# Substitutions in a nanobody against a Photorhabdus tautomerase-like protein

Target sequence: MPIIEYLSLEPAPPEAFLKTICDRIQVILQLAPNHVWSFWHPIDPACFFKPDWETASASAPLVKIRCKSTYSNQAVQDIITCVANGIVEVFGVNRDEIYIVVDRVHPDHLFVRGQLWSQ

Starting nanobody sequence: EVQLVESGGGLVQPGGSLRLSCAASGFTFSDYAMLWVRQAPGKGLEWVATIAYNKGHQTYVDSVKGRFTISRDNAKKSLYLQMNSLRAEDTAVYYCARPNFDNGRVSNLVEALHYRGQGTLVTVSS

Predicted structure:
Amino acid sequence: MPIIEYLSLEPAPPEAFLKTICDRIQVILQLAPNHVWSFWHPIDPACFFKPDWETASASAPLVKIRCKSTYSNQAVQDIITCVANGIVEVFGVNRDEIYIVVDRVHPDHLFVRGQLWSQ
Amino acid sequence: EVQLVESGGGLVQPGGSLRLSCAASGFTFSDYAMLWVRQAPGKGLEWVATIAYNKGHQTYVDSVKGRFTISRDNAKKSLYLQMNSLRAEDTAVYYCARPNFDNGRVSNLVEALHYRGQGTLVTVSS
């Protein structure tokens, strides 16, 4: 159950972007359909401090990912690469402009399907 | 089927201008960044310029900054390159391209350019 959040100055990504990336991650993790979620958070120009976003050119979205701690390091790296590649495909930005952070969710820190998740 | 068709190349004197066009079909043009790349006689492919899906971000190789302008019209599914102050070293076949990361390991632009047109020749000579 990865959750992917994008923070951006753009009001919206292209129509298929969120689903396309989620579908690719679903394949990587061998998950059933609809188990990868994502959200686009447009940032009001008055509500950020990120100096590289203050140029005339739009910058890549900043990405925050949450996933279970039971995924392997390789699986997490594959998710990160998948998201980064999708951003390049859509925004045409340099990879050096992309920032992605992953936080791992420990057992008993997730409520899902009516209960606490335990390994 | 992805199709990209370049046009607008020709012979021009140094200091002159040309405008290249690229007609796209077979995919949702407005979902993707688009690129211009070029290949000089006897050389490998060189990236020239990139434009984001919504025109919001444009980047250029240093040798063309201030002289070339990339643009797009999503309603017409068209990509453009305005080339001003042309130099002999700009002589090349110019290709319109769309990024493709199906092979995940591609670290250079040439290998990422699975989708490109047949090109249009620009010759700059006195």

The target was a 4-oxalocrotonate tautomerase-like domain-containing protein from Photorhabdus, possibly one domain of it, and the binder was a 126-residue nanobody (VHH). All structures and effects on binding came from computed models of the complex, and none was measured. Numbering is sequential along each chain, and residues belong to the nanobody unless marked as the target's.

The site comprised a helical stretch from target N85 to F91, the loop after it, and a second loop containing target E10 to P14. It offered nonpolar surface and accessible backbone, flanked by the acidic target residues E10 and E89. In the starting design, CDR1 touched target P14 and E89, CDR2 spanned the helix and both loops, and CDR3 lay against the helix.

Step 1. Binding was evaluated for A52->I + G56->N, which was predicted to help. Both positions lie in CDR2. A52 had rested against target F91, and the larger I52 reached target E10 as well. G56 had only grazed target A56, S57 and A58, whereas N56 formed a hydrogen bond to target E10. Elsewhere, A33 gained contact with target F91, and L109 gained contact with target G92 and a backbone hydrogen bond to target N94. Fuller packing beside an aromatic ring and an amide donor for a carboxylate were both plausible benefits, although their effects were not separated. Both substitutions were carried forward.

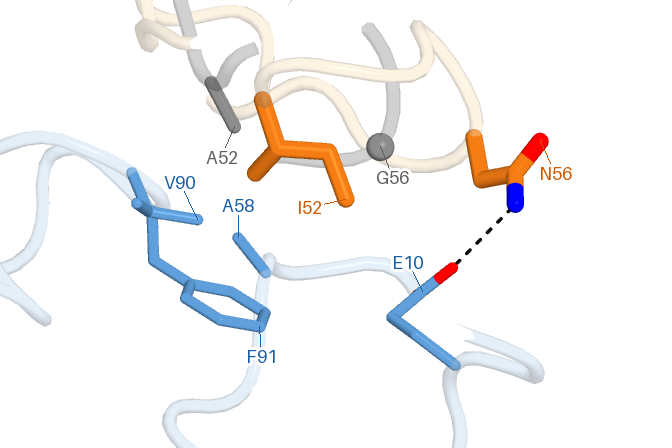
A52->I + G56->N, with old side chains in gray, new ones in orange, and target E10, A58, V90 and F91 in blue. In every panel, a dashed line is a polar contact in that particular model; the text goes by what most predictions agree on, which may be fewer bonds.

Step 2. The prediction for Y53->L + H57->Q amounted to a large setback. In CDR2 of the best design so far, Y53 lay against target P13, P14, V90 and F91, hydrogen-bonded to the backbone of target A12, and paired its own backbone with that of target V90. H57 now hydrogen-bonded to target E10 and touched target A58. The variant could not be placed reliably, so its contacts were unknown. Leucine lacks tyrosine's flat ring and hydroxyl, a likely cost, but the loss of histidine may also have mattered. Neither substitution was kept.

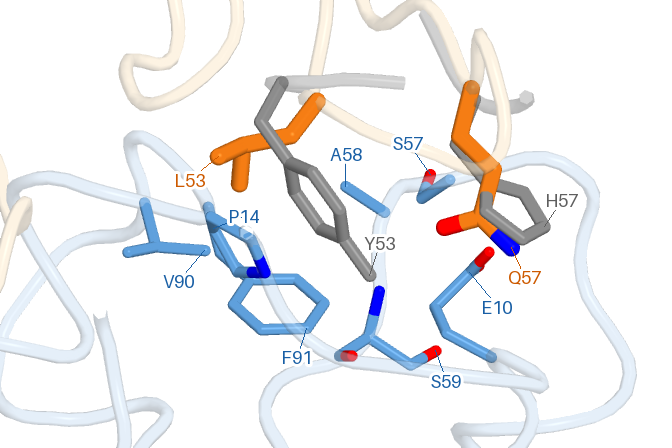
Y53->L + H57->Q laid onto the earlier design's pose, with target E10, P14, A58, V90 and F91.

Step 3. Modelling of T59->M + R105->Q indicated severely impaired binding. T59 in CDR2 had sat against target S57, while R105 in CDR3 had only brushed target R95. No dependable binding arrangement emerged for the variant. Methionine may have been too long for the space beside the target loop, and glutamine removed a positive charge near a rather acidic site, but these sparse contacts did not explain so large a loss. The pair was dropped.

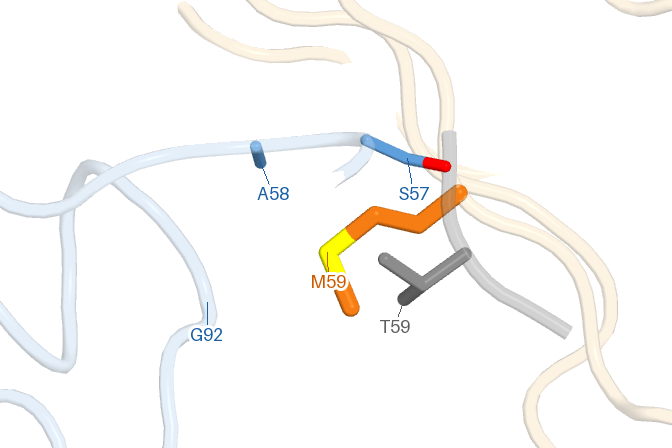
T59->M beside target S57, A58 and G92.

Step 4. For D31->W + A33->I, predicted binding was down. Both positions lie in CDR1, where D31 had touched target P14. A33 had contacted target F91 and formed main-chain hydrogen bonds with the backbone of target E89 and V90. The variant's position was uncertain. Such close backbone pairing probably left little room for a branched isoleucine, although the bulky tryptophan could also have been responsible. The best design so far was unchanged.

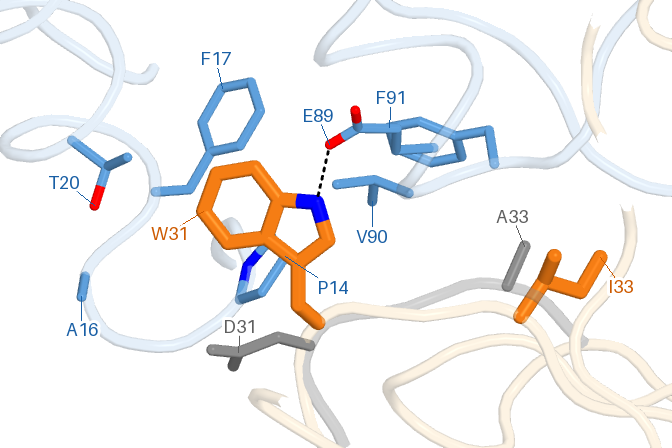
D31->W + A33->I with target P14, F17, E89, V90 and F91.

Step 5. The D31->K + S107->D variant was assessed, and the computed verdict was strongly detrimental. D31 had lain against target P14, and S107 in CDR3 had made only glancing contact with target N94, R95 and D96. The model gave no trustworthy replacement contacts. Lysine reversed the charge at position 31, and aspartate added a negative charge near a target loop bearing both charges. This step alone could not apportion the loss, and the variant was set aside.

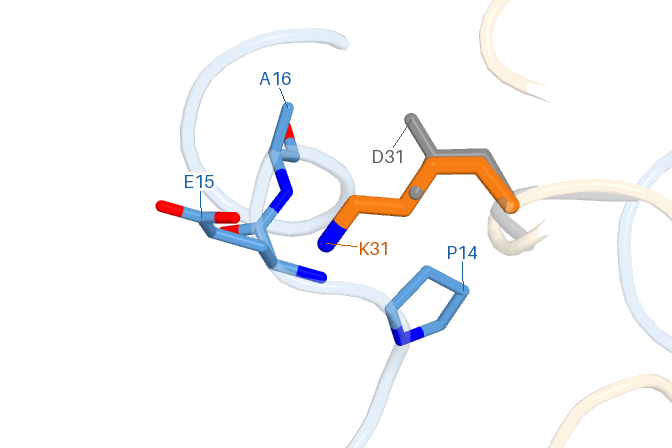
D31->K superposed on the earlier design's pose, near target P14, E15 and A16.

Step 6. Evaluation of Y32->R + Y53->L predicted that the pair hurt binding badly. Y32 in CDR1 had rested on target E89, and Y53 had bridged the target's proline-containing loop and helix. The variant had no well-defined placement. A second large loss involving L53 suggested that an aliphatic side chain could not replace this tyrosine, although removal of the Y32 ring confounded the comparison. Both tyrosines were retained.

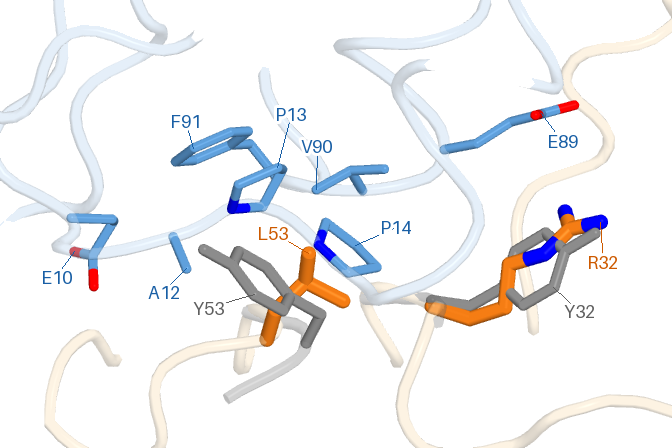
Y32->R + Y53->L laid onto the earlier design's pose, with target A12, P13, P14, E89, V90 and F91.

Step 7. In summary, N54->Y + L109->F was a major predicted setback. N54 in CDR2 had hydrogen-bonded to target E10. L109 in CDR3 had fitted against target G92, with a backbone hydrogen bond to target N94. The new complex was too uncertain to interpret. Both substitutions introduced rigid rings, which might have displaced a short polar contact at one position or crowded the target backbone at the other. Neither was carried forward.

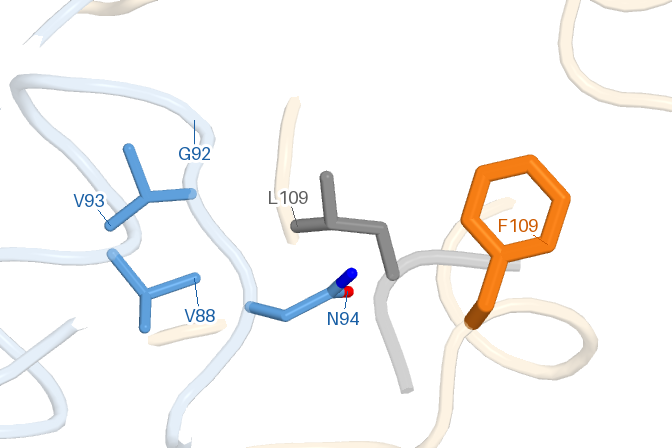
L109->F overlaid on the earlier design's pose, with target V88, G92, V93 and N94.

Step 8. The model output for I52->L + H57->F showed greatly impaired binding. Within CDR2, I52 had contacted target E10 and F91, and H57 had engaged target E10 and A58. No reliable orientation was found for the variant. Leucine has the same size as isoleucine but branches farther from the backbone, while phenylalanine lacks histidine's hydrogen-bonding nitrogens. Altered shape, lost polarity or both could therefore have contributed. I52 and H57 stayed in place.

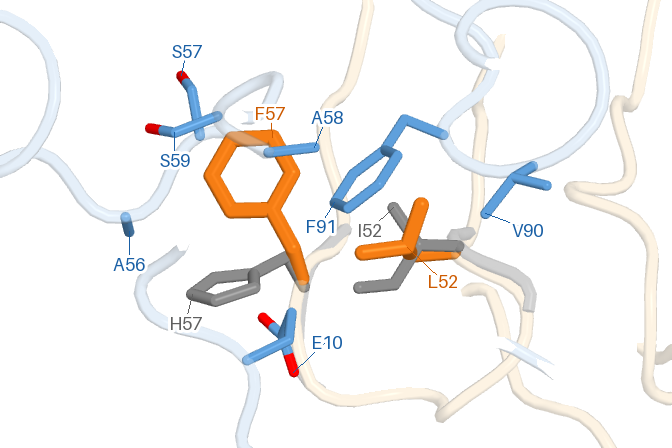
I52->L + H57->F laid onto the earlier design's pose, with target E10, A58, V90 and F91.

Step 9. The call for N54->Y + D102->E was that predicted binding fell sharply. N54 had supplied a hydrogen bond to target E10, and D102 in CDR3 a backbone hydrogen bond to target N85. The variant's contacts could not be established. Glutamate preserved the charge at position 102, and Y54 had now appeared in two large losses, so suspicion fell mainly on replacing the compact amide, although that change was never tested alone. The pair was discarded.

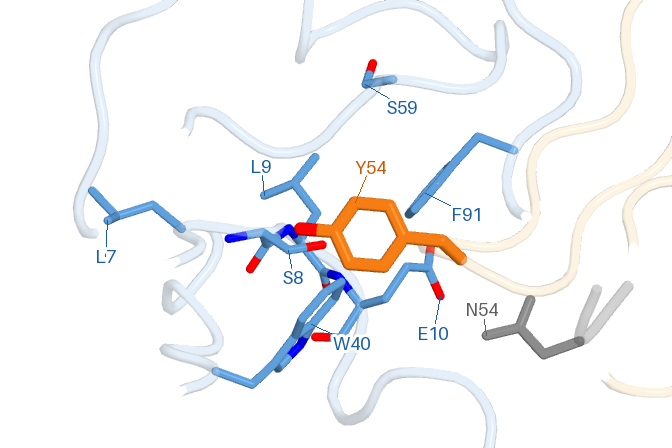
N54->Y superposed on the earlier design's pose, near target L9, E10, W40 and F91.

Step 10. Assessment of A33->N + F101->L returned a highly detrimental prediction. A33 had sat against target F91 while pairing with the backbone of target E89 and V90, and F101 in CDR3 had covered target N85 and V88. The model did not settle on a convincing complex. As in step 4, a larger residue at position 33 may have obstructed the close approach of the backbones, but a contribution from L101 could not be excluded. Neither substitution was adopted.

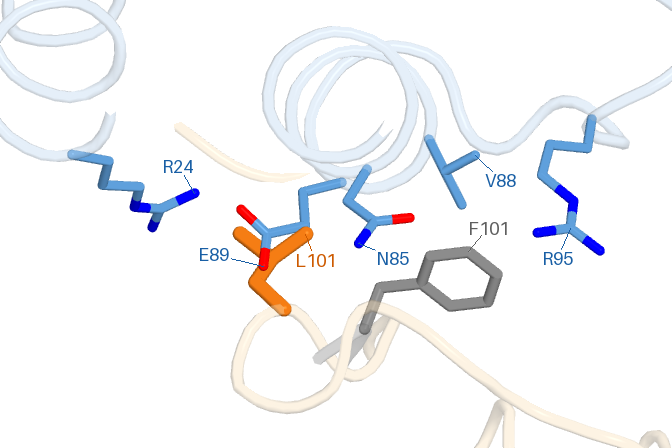
F101->L laid onto the earlier design's pose, with target N85, V88, E89 and R95.

Step 11. Binding was computed for D31->R + V106->W, which hurt it considerably. D31 had contacted target P14, whereas V106 in CDR3 had scarcely reached target R95. The variant could not be positioned with confidence. Every replacement of D31 had enlarged the side chain and removed its negative charge, hinting that a short acidic residue suited this position. Each had come with another substitution, however, here a bulky tryptophan. The design from step 1 remained the best so far.

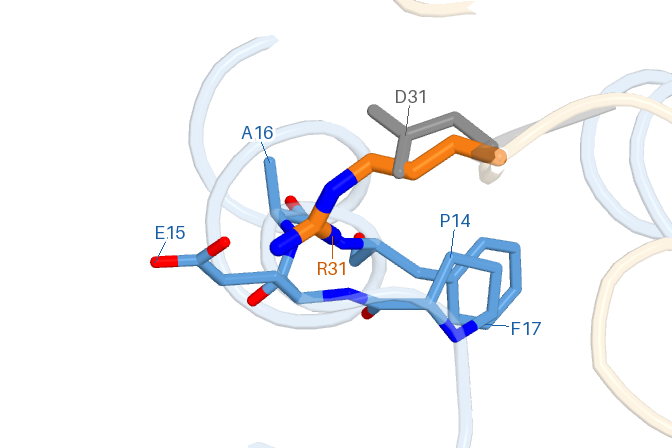
D31->R overlaid on the earlier design's pose, with target P14, E15, A16 and F17.

Step 12. The prediction for K55->G + S107->D was an improvement. Neither lysine nor glycine at position 55 in CDR2 made a persistent target contact. D107 made none either, where S107 had skimmed target N94, R95 and D96. Direct contacts thus did not explain the gain. Glycine may have eased the CDR2 turn between N54 and N56, or the lower net charge may have mattered. The presence of D107 here also suggested that K31 had been the greater liability in step 5. G55 and D107 were both carried forward.

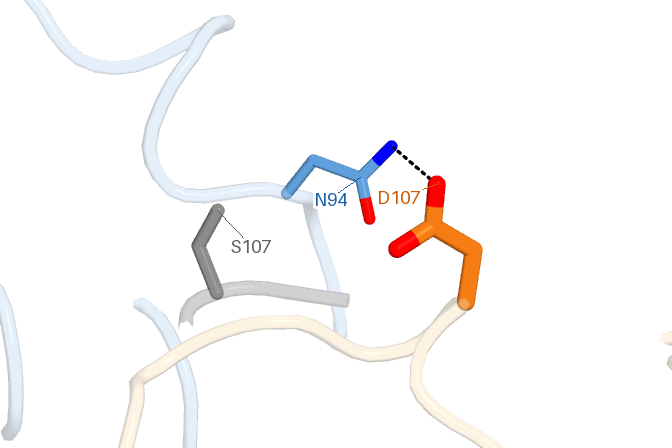
S107->D near target N94, with the old binder laid onto the new pose.

Step 13. Modelling of H57->V + R105->Y indicated impaired binding. H57 had lain against target A58, and V57 touched target S59 instead. Y105 settled against target R95, which R105 had only grazed. That added contact was not enough to make the pair favorable. Valine may have fitted the target loop less well than histidine, or the positive charge at position 105, also removed in step 3, may have been useful. Neither substitution was kept.

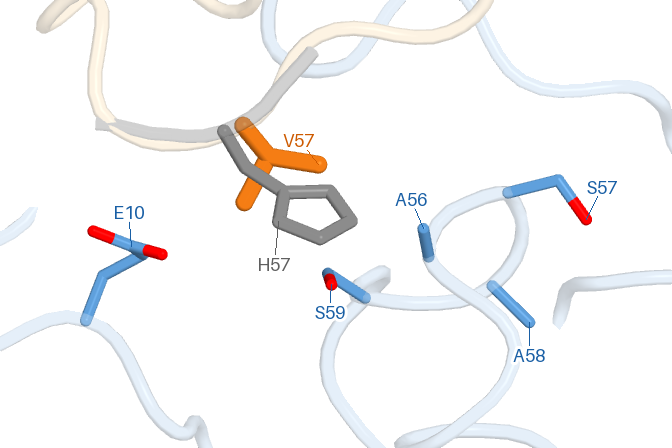
H57->V with target E10, A56, S57, A58 and S59.

Step 14. For P99->Q + F101->N, expected binding was far down. Both CDR3 residues had rested on the target helix, P99 against target E89 and F101 against target N85 and E89. The variant yielded no credible binding geometry. Proline restricts the backbone, so its removal may have loosened the base of CDR3, although the simultaneous change at position 101 prevented a firm assignment. The design from step 12 remained the best so far.

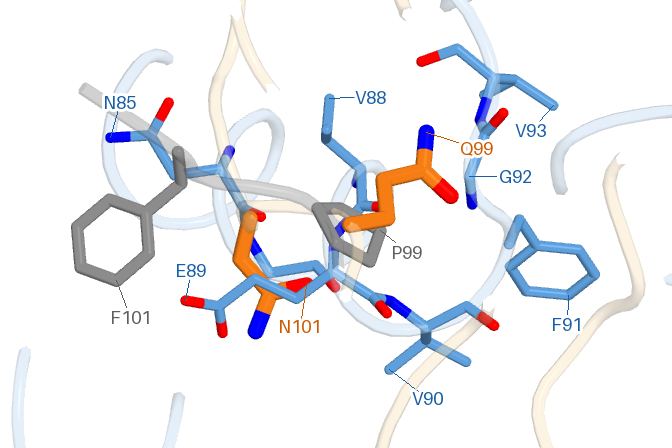
P99->Q + F101->N laid onto the earlier design's pose, with target N85, V88, E89 and G92.

Step 15. The Y32->T + Y53->I variant was assessed, and the predicted effect was severely detrimental. Y32 had contacted target E89, while Y53 had covered target P13, P14, V90 and F91 and hydrogen-bonded to the backbone of target A12. Where the variant would sit remained unclear. Isoleucine, like leucine, is hydrophobic but lacks tyrosine's reach and hydroxyl. That deficit was consistent with all the losses involving position 53, though shortening residue 32 may have added to this one. The pair was rejected.

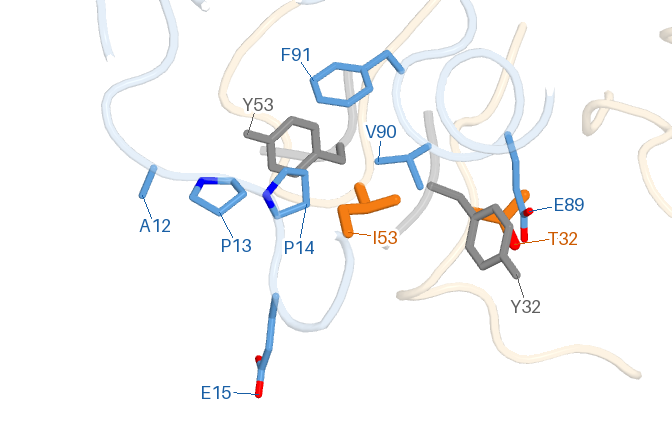
Y32->T + Y53->I with target A12, P13, P14, E89, V90 and F91.

Step 16. Evaluation of F101->S + G104->F predicted that the pair helped binding. In CDR3, S101 preserved the contacts of F101 with target N85 and E89 and added a backbone hydrogen bond to target R95. G104 had made no lasting contact, whereas F104 lay across target V88, G92 and V93 and paired its backbone with that of target R95. A smaller residue at 101 may have let CDR3 approach the target loop, with the new ring covering the adjoining nonpolar patch. A ring at 101 was evidently dispensable in this setting, which pointed toward N33 and Q99 in steps 10 and 14. S101 and F104 were carried forward.

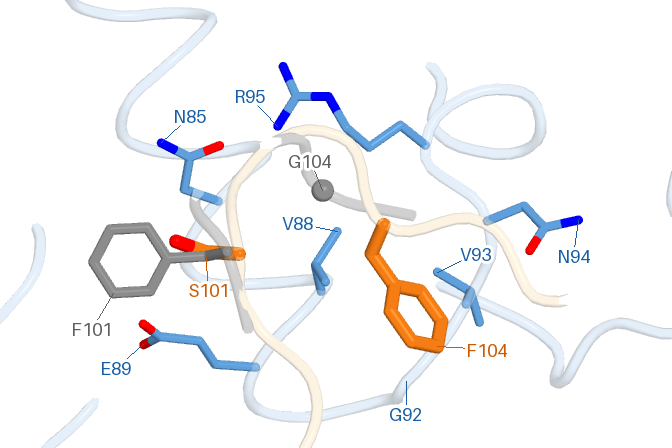
F101->S + G104->F with target N85, V88, E89, G92, V93 and R95.

Step 17. In summary, D102->E + F104->G was predicted to be an approximately neutral change. D102 had only brushed target R95, and E102 had no consistent contact. Returning position 104 to glycine removed the packing against target V88, G92 and V93 and the backbone pairing with target R95, leaving only a faint contact with the latter. The contacts did not explain why this cost so little. S101 may have provided much of the preceding gain, or E102 may have compensated indirectly. The variant was not adopted.

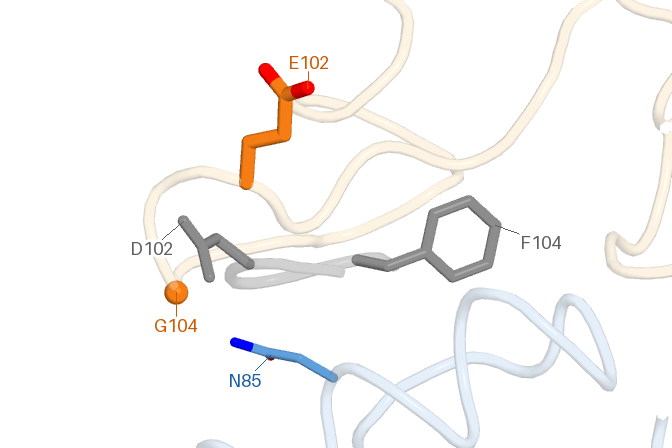
D102->E + F104->G near target N85, with the old binder laid onto the new pose.

The best design overall came from step 16 and carried A52->I + K55->G + G56->N + F101->S + G104->F + S107->D. Its predicted binding was far better than that of the starting design, and its interface was modelled with moderate confidence.

Final nanobody sequence: EVQLVESGGGLVQPGGSLRLSCAASGFTFSDYAMLWVRQAPGKGLEWVATIIYNGNHQTYVDSVKGRFTISRDNAKKSLYLQMNSLRAEDTAVYYCARPNSDNFRVDNLVEALHYRGQGTLVTVSS

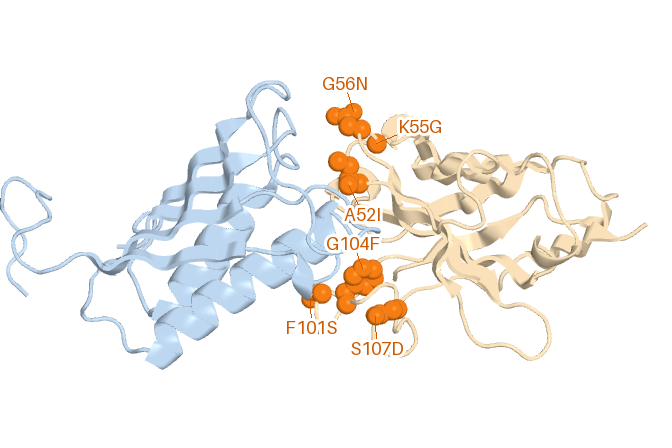
The whole final complex, with the target in pale blue, the binder in pale orange, and side chains that differ from the start as orange spheres.

For this target, the predictions favored a binder that paired closely with the backbone at the end of the target helix and covered the neighboring nonpolar surface. Because substitutions came in pairs, the preferences at single positions remained inferences. The core appeared to need a small alanine at 33 beside target E89 to F91 and a tyrosine at 53 between the target's prolines and helix. The favored designs also had a branched, hydrophobic isoleucine at 52 against target F91, compact amides at 54 and 56 to hydrogen-bond with target E10, and glycine between them. D31, Y32, H57, T59 and P99 supplied the surrounding contacts.

In CDR3, the predictions favored a small serine at 101 together with phenylalanine at 104, although that ring did not appear essential. In the final model, R105 formed a salt bridge with target D96, supporting a positive charge there, and V106 made a backbone hydrogen bond to target N94. The disfavored variants included those with larger residues at 31 or 33, aliphatic replacements for Y53, tyrosine at 54, or loss of H57, P99 or R105.